# Fitting a nanobody to the strands and helix of a nucleoid-associated protein

A lone histidine, the only one in the sequence, marks one end of our site on the nucleoid-associated protein COY57_00490 from Bacteroidota. It sits on a helix beside a group of strands, and the binder, a 114-residue nanobody, reaches across both.

Target sequence: MFDKFLGKNLMGKMGEMQKQMEEMKQKLENISVIGEAENGKVKVVSNGNRMIRSITIDEDFKTSSSTSILQDAIILASNRALEQAERVEKSEMSHAAMGILPGLG

Starting binder: QVQLVESGGGLVQVGGSLRLSCVVSGSISSGYVIGWYRQAPGKRREMVADIITDDYTNYAGSVKGRFTISRDNAKKTSYLQMNNVKPEDTGVYYCRLIDNKEYWGQGTQVTVSS

Folding the sequences together gives this model.
Amino acid sequence: MFDKFLGKNLMGKMGEMQKQMEEMKQKLENISVIGEAENGKVKVVSNGNRMIRSITIDEDFKTSSSTSILQDAIILASNRALEQAERVEKSEMSHAAMGILPGLG
Amino acid sequence: QVQLVESGGGLVQVGGSLRLSCVVSGSISSGYVIGWYRQAPGKRREMVADIITDDYTNYAGSVKGRFTISRDNAKKTSYLQMNNVKPEDTGVYYCRLIDNKEYWGQGTQVTVSS
């Protein structure tokens, strides 16, 4: 009897967690983060769900660089944007789990 | 066309306070990122504070505890409250917005005098 009541409470909490995760995923979809390489000559914008939205390349850098230099710069800027997206996700998860996190940067 | 206009810069005495404003005009998404950067003469532009989400803000270590960033999403305005200013806070303060791409304001001068 006690195990049945405990099972119902666990299922209810799992449903609340799944709803909260979906709400966080929707919030993160619209958040923009940026990664840069080559002193800002290559910039990548990602959303909070790690979907790349734009790549901007300085025109002079584009025309003066080899293909491999451009590719490396794009990879680096992209990974920096994705790392920032991960930091934002972790912060949102921490706030949701604890309820109040003022001043805990 | 997205434009950012900073205001509120000027002279302030050491230990004083100043509030900067950045008004965003044009069409932007609800998930925009806004922040403040500064550049002292002969130095690289550095981050001062930003709001990534309403629950995720960052501050440079040199301003933590003294400066506060906020925003009013209905007015599309960001504020930088600068308290207990120091001579090293002197510089041009730029507003930065990230939406689908990056936008910068033209900057506002802050000069801290003794």

Every structure and binding effect here comes from computation rather than measurement. Numbering runs sequentially along each chain, without an antibody scheme. At the start, the binder's CDR2 loop rests on the helix, while CDR1 and CDR3 meet the strands. Every swap is in the binder, and each mutant is built on and compared with the current lead, the best design so far.

## The helix and the strand edge

Swapping aspartate 55 to serine and glutamate 102 to aspartate is likely to be highly beneficial for binding. In CDR2, Asp55 pairs with target Lys27 but lies near the like-charged target Glu92. Serine gives up the salt bridge, hydrogen bonds to Glu92 and stays against target His95. In CDR3, the shorter Asp102 keeps the salt bridge to target Lys43 and is no longer close to target Glu36. Either relief of repulsion could explain the gain. Both swaps carry forward.

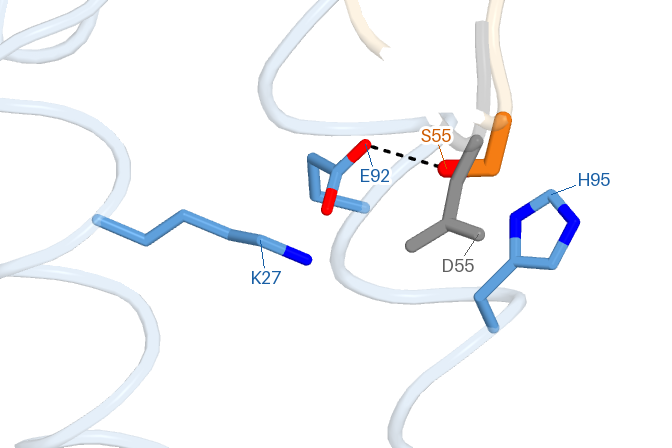
Aspartate 55 to serine near target Lys27, Glu92 and His95, with the old side chain gray, the new one orange and target residues blue. These views use one predicted model apiece and draw its polar contacts as dashes; the text goes by what most predictions agree on, which may be fewer bonds.

Valine 33 to asparagine, in CDR1, seems to help predicted binding greatly. Valine only grazes target Ser32, whereas asparagine hydrogen bonds to its backbone, probably satisfying an exposed polar group on the strand. This mutant becomes the current lead.

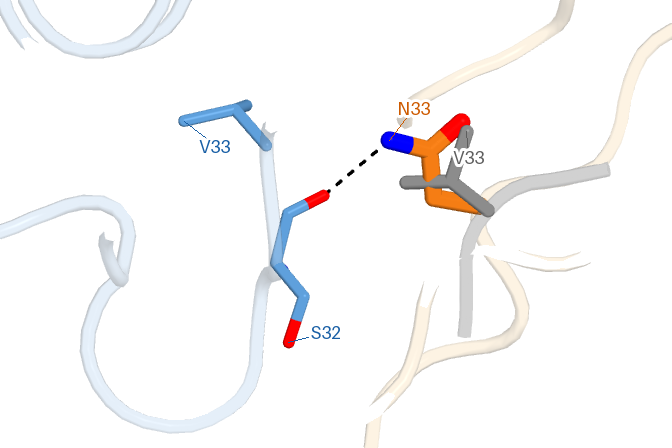
Valine 33 to asparagine beside target Ser32 and Val33.

The mutant with serine 55 to glycine and isoleucine 98 to valine is a much poorer binder in the model. It has no reliable pose, so its contacts are unknown. Both swaps trim useful-looking side chains: Ser55 bonds to target Glu92, and Ile98 in CDR3 covers target Ser32, Val33 and Ile34.

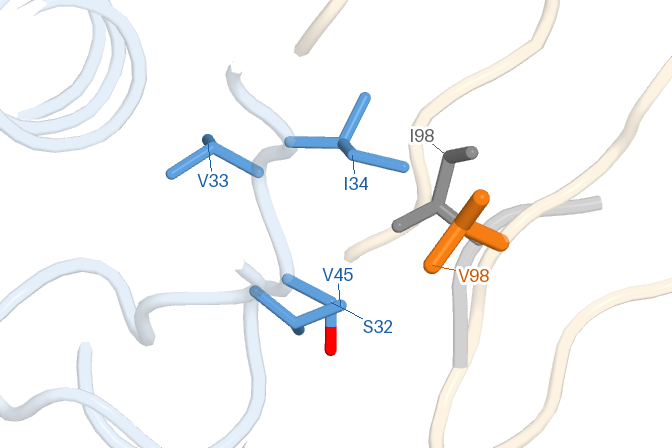
Isoleucine 98 to valine near target Ser32, Val33, Ile34 and Val45.

Following asparagine 33 to aspartate and isoleucine 52 to leucine, the predicted complex is far less stable. No dependable arrangement emerges. Aspartate lacks the amide that could donate a hydrogen bond to the target's Ser32 backbone, and leucine reshapes a CDR2 side chain that rests on target Gln84 and Val88. Either could be responsible.

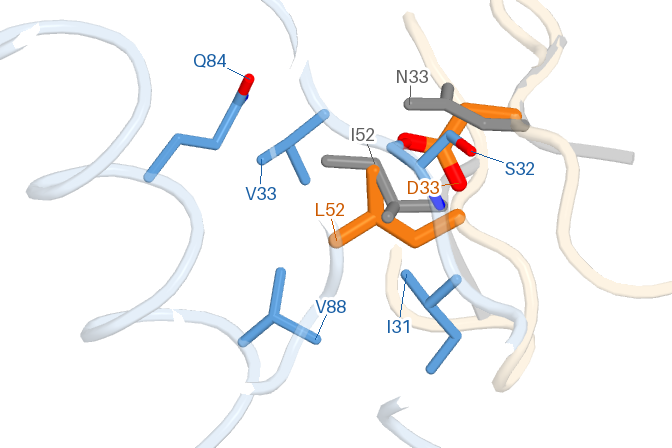
Isoleucine 52 to leucine and asparagine 33 to aspartate, overlaid on the earlier pose near target Ser32, Gln84 and Val88.

## The charged patch and the helix face

Arginine 96 to glutamate, in CDR3, is likely to be severely detrimental to binding. Arginine lies against target Ile34 and pairs with target Glu36, despite the nearby positive charge of target Lys43. The mutant cannot be placed with confidence, plausibly because charge reversal turns attraction to Glu36 into repulsion.

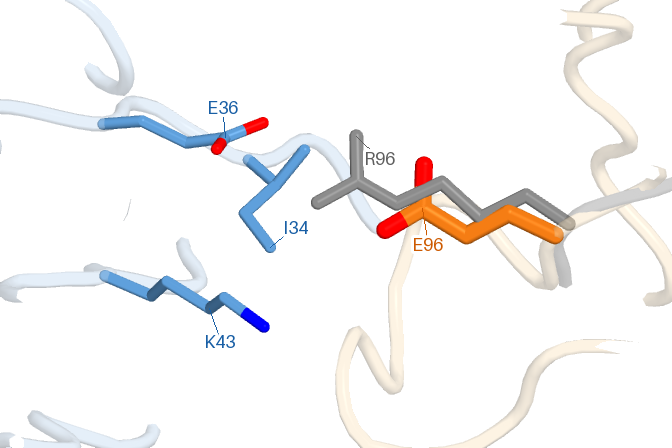
Arginine 96 to glutamate, overlaid on the earlier pose near target Ile34, Glu36 and Lys43.

Serine 55 to isoleucine seems to hurt predicted binding badly. Isoleucine touches target Glu92 and His95 but loses serine's hydrogen bond, and binder Arg96 slips off target Ile34. A larger, greasy side chain probably fits poorly against this polar stretch of helix.

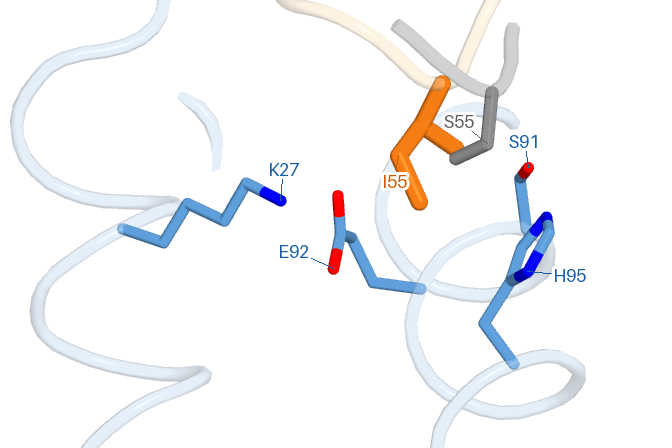
Serine 55 to isoleucine near target Glu92 and His95.

Combining serine 55 to proline, tyrosine 56 to arginine and aspartate 99 to threonine gives a much weaker predicted binder. Its placement is uncertain. Proline removes a hydroxyl and constrains CDR2, while arginine replaces a ring lying on target Arg87, Val88 and Ser91 with a charge that Arg87 could repel. Binder position 99, which bonds to target Ser32 through backbone, is harder to interpret.

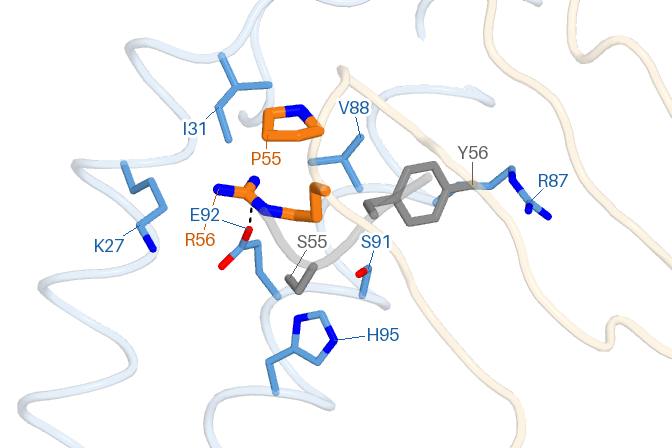
Tyrosine 56 to arginine and serine 55 to proline near target Arg87, Val88, Ser91 and Glu92.

After serine 55 to tyrosine, isoleucine 98 to histidine and aspartate 102 to glutamate, the modelled complex is much less stable. Tyrosine trades the bond to target Glu92 for bonds to target Ser91 and His95. Histidine touches target Ile34 and Val45 but leaves Ser32 and Val33, and glutamate keeps the Lys43 salt bridge without packing on Ile34. Binder Asn100 also loses its backbone bond to target Ser54. New bonds on the helix apparently do not offset a loosened hold on the strands.

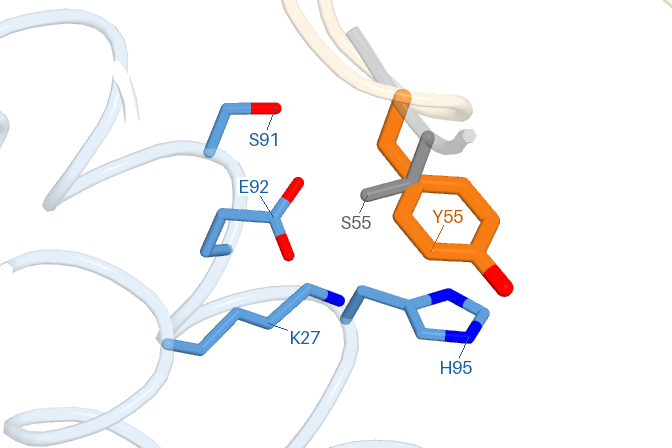
Serine 55 to tyrosine near target Ser91, Glu92 and His95.

## The strands and the rim of the site

Glycine 31 to alanine, isoleucine 98 to glutamate and aspartate 102 to serine are together likely to be very harmful to binding. Alanine loses glycine's backbone bond to target Asn30. Glutamate gains a salt bridge to target Lys43 but uncovers target Ser32 and Val33, while serine reduces the existing Lys43 bridge to a hydrogen bond. The backbone bonds from binder Asp99 and Asn100 also disappear, suggesting that CDR3 no longer sits properly.

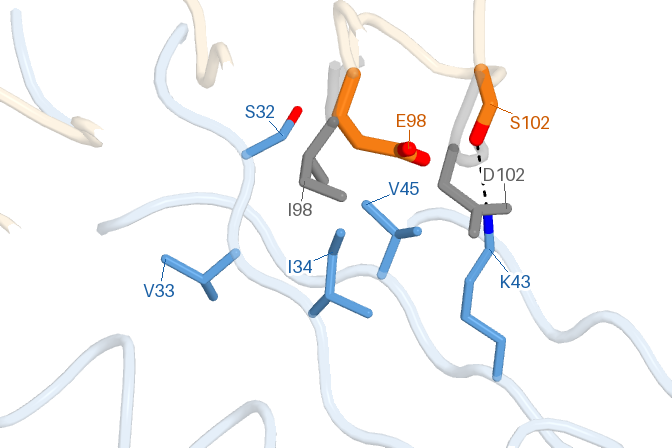
Isoleucine 98 to glutamate and aspartate 102 to serine near target Ile34, Lys43 and Val45.

Threonine 57 to isoleucine, asparagine 100 to aspartate and lysine 101 to isoleucine together seem to help predicted binding. Binder position 57 has no steady contact before or after, and position 100 keeps its backbone bond to target Ser54. Lysine 101 brushes target Val45, and isoleucine also brushes target Ser54 and Thr56. These small differences do not explain the gain. All three swaps enter the current lead.

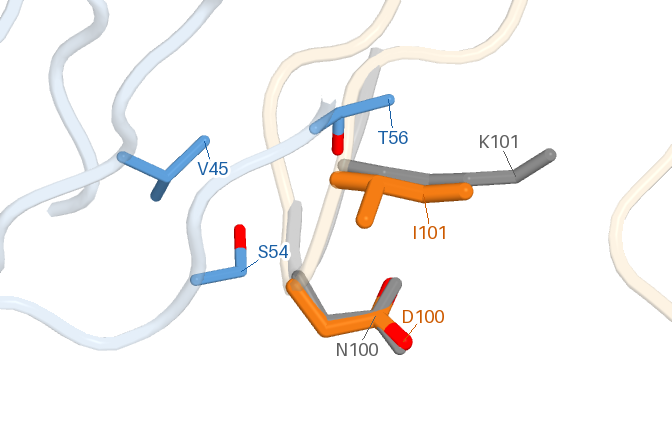
Asparagine 100 to aspartate and lysine 101 to isoleucine near target Val45, Ser54 and Thr56.

With serine 29 to isoleucine and serine 55 to asparagine, the verdict is a badly impaired binder in prediction. No trustworthy pose results. Binder Ser29 only skims target Asn30, so suspicion falls on the larger side chain beside target Glu92, although the swaps cannot be separated.

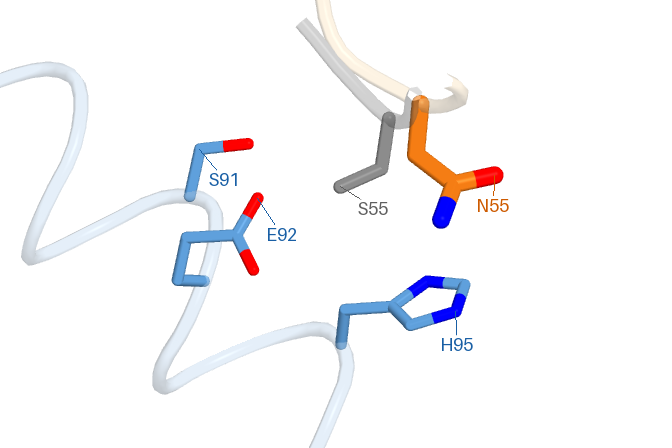
Serine 55 to asparagine, overlaid on the earlier pose near target Ser91, Glu92 and His95.

Following threonine 53 to lysine, aspartate 99 to valine and aspartate 100 to methionine, computed stability falls sharply. The binder finds no convincing position. Its Thr53 nestles against target Ile31 and hydrogen bonds to Glu92, where a long lysine may not fit despite its complementary charge. The other swaps could disturb CDR3's backbone bonds to target Ser32 and Ser54.

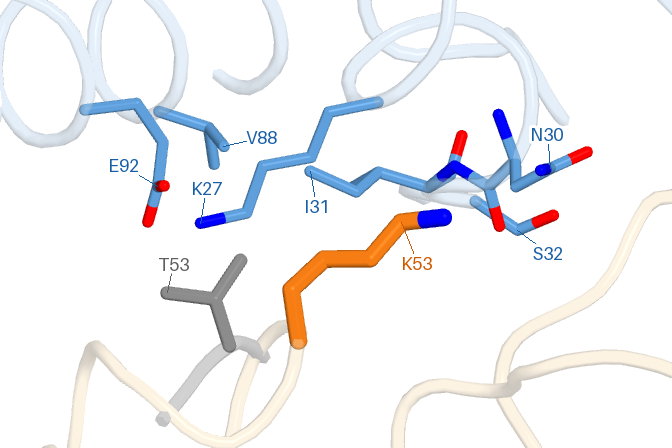
Threonine 53 to lysine, overlaid on the earlier pose near target Ile31, Val88 and Glu92.

Glycine 31 to threonine is likely to be neutral for binding. Threonine keeps the backbone bond to target Asn30 and adds packing and another hydrogen bond there, but binder Ser55 loses its bond to target Glu92. The changes may cancel. The current lead keeps glycine.

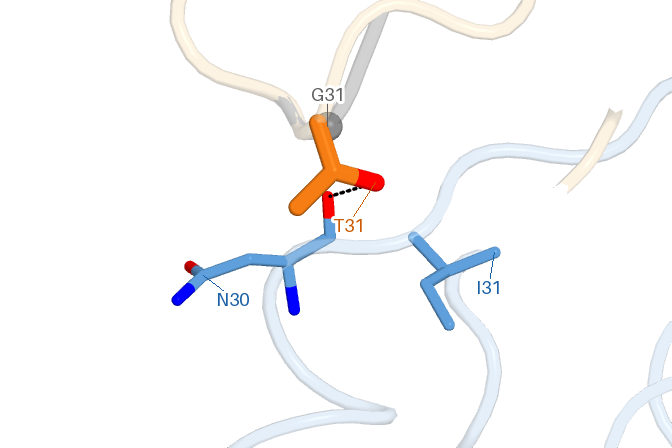
Glycine 31 to threonine beside target Asn30 and Ile31.

Serine 30 to aspartate with tyrosine 56 to histidine seems to damage predicted binding severely. The pose is unresolved. Aspartate adds charge where serine barely reaches target Asn30 and Ser32, and histidine offers a smaller, more polar ring to target Arg87, Val88 and Ser91.

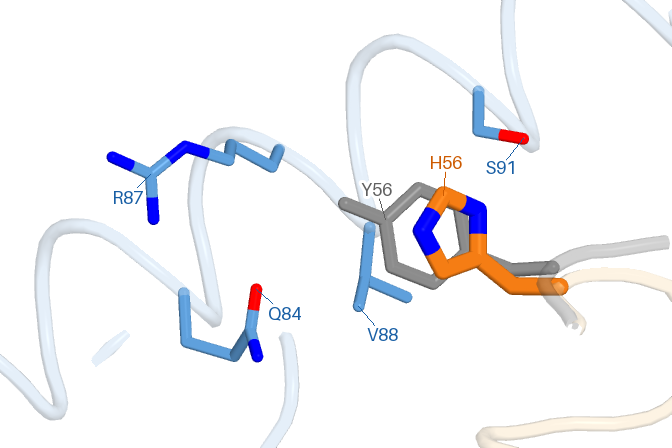
Tyrosine 56 to histidine, overlaid on the earlier pose near target Arg87, Val88 and Ser91.

The aspartate 54 to glutamate mutant is an equivalent binder in the model. Neither side chain at this CDR2 position holds a contact with the target, and the charge is unchanged, which probably explains the tolerance. Aspartate stays.

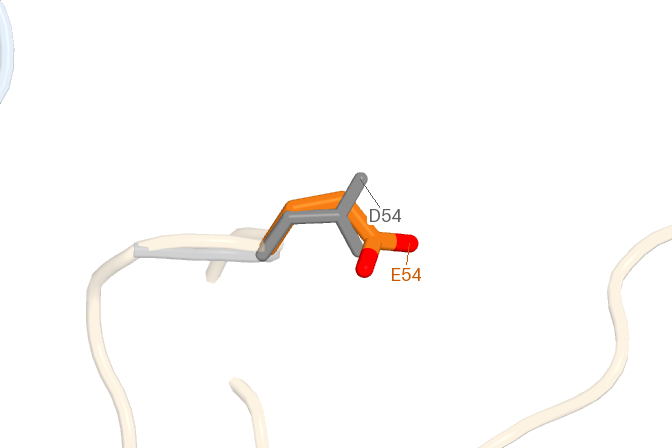
Aspartate 54 to glutamate, with no target residue close enough to draw.

## The hydrophobic patches

After serine 55 to threonine and isoleucine 98 to leucine, the predicted complex is less stable. Threonine preserves serine's contacts, but leucine misses target Val45, which Ile98 reaches in the current lead. Binder Arg96 loses target Ile34 and Glu36, and binder Asp102 moves near the like-charged Glu36. Even conservative swaps can apparently unsettle neighbouring charges.

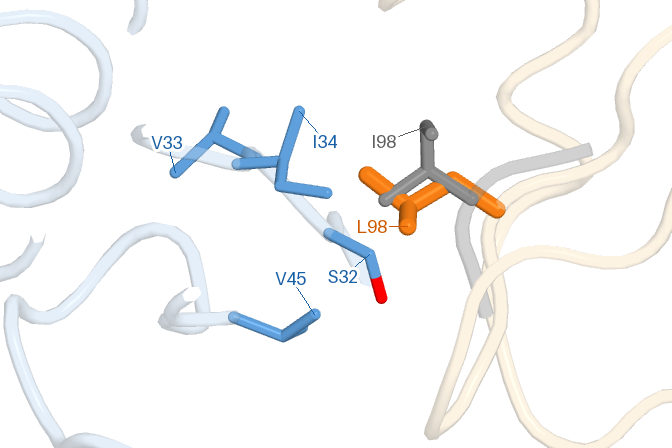
Isoleucine 98 to leucine near target Ser32, Val33, Ile34 and Val45.

Asparagine 33 to tryptophan, threonine 53 to aspartate and arginine 96 to tyrosine are together likely to be strongly detrimental to binding. No credible pose is found, and each swap is suspect. Tryptophan brings bulk to the bond with target Ser32, aspartate puts negative charge by target Glu92, and tyrosine cannot form a salt bridge with target Glu36.

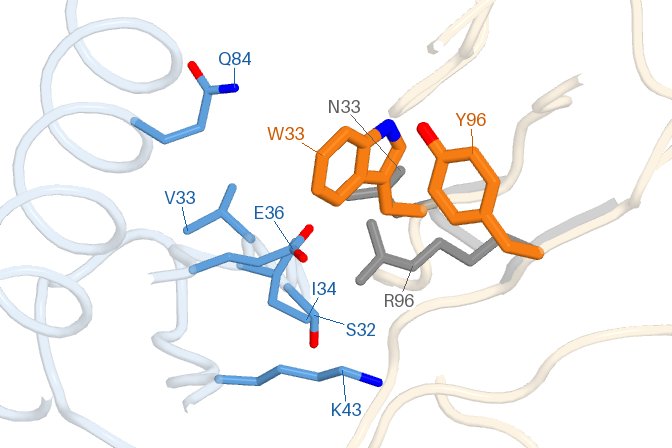
Asparagine 33 to tryptophan and arginine 96 to tyrosine, overlaid on the earlier pose near target Ser32, Ile34 and Glu36.

Asparagine 33 to glycine, isoleucine 98 to valine and aspartate 102 to threonine seem to hurt predicted binding greatly. Glycine loses the bond to target Ser32, valine falls short of target Val45, and threonine gives up target Ile34 and the Lys43 salt bridge. A few new contacts, including binder Tyr56 bonding to target Gln84, apparently cannot compensate.

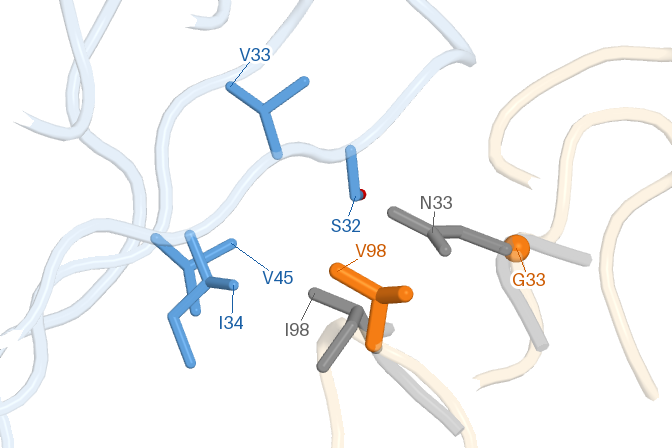
Isoleucine 98 to valine and asparagine 33 to glycine near target Ser32, Ile34 and Val45.

Tyrosine 56 to valine with isoleucine 98 to leucine yields a far poorer predicted binder. Valine keeps target Arg87 and Val88 but misses Ser91, and leucine retains only target Ile34. Binder Asn58 gains bonds to target Gln84 and Arg87, yet binder Gly31 and Thr53 lose theirs to target Asn30 and Glu92. The binder appears to shift as both packing surfaces shrink.

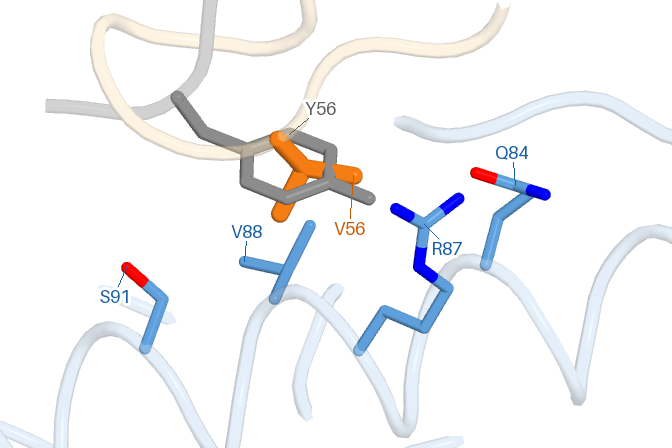
Tyrosine 56 to valine near target Gln84, Arg87, Val88 and Ser91.

## The whole interface

The best design carries Asn33, Ser55, Ile57, Asp100, Ile101 and Asp102. It has a confidently modelled interface and is predicted to bind far better than the starting nanobody.

Final binder: QVQLVESGGGLVQVGGSLRLSCVVSGSISSGYNIGWYRQAPGKRREMVADIITDSYINYAGSVKGRFTISRDNAKKTSYLQMNNVKPEDTGVYYCRLIDDIDYWGQGTQVTVSS

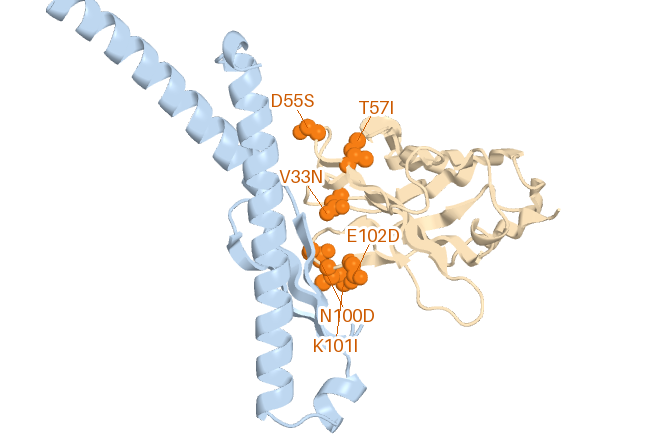
The whole final complex, with the target pale blue, the binder pale orange and side chains that differ from the start as orange spheres.

Along the target's strands, the predictions favor hydrogen bonding around a hydrophobic centre. Binder Asn33 meets the backbone of target Ser32, while binder positions 31, 99 and 100 make backbone bonds with target Asn30, Ser32 and Ser54. Binder Ile98 spans target Val33, Ile34 and Val45. Beside it, the favored charges are a positive binder Arg96 for target Glu36 and a short, negative Asp102 for target Lys43.

On the helix, the predictions favor binder Ile52 and the broad ring of Tyr56 over target Val88, with the small hydroxyl side chains of binder Thr53 and Ser55 beside target Glu92. Binder position 31 tolerates threonine, and position 54 glutamate.

The clearest things to avoid, each tested alone, are charge reversal at binder position 96 and a bulky hydrophobic residue such as isoleucine at 55. Replacing binder Asn33, Thr53, Tyr56 or Ile98 also accompanies predicted losses, though always alongside other swaps. Above all, the predictions discourage adding a contact at the cost of the packing and backbone bonds already in place.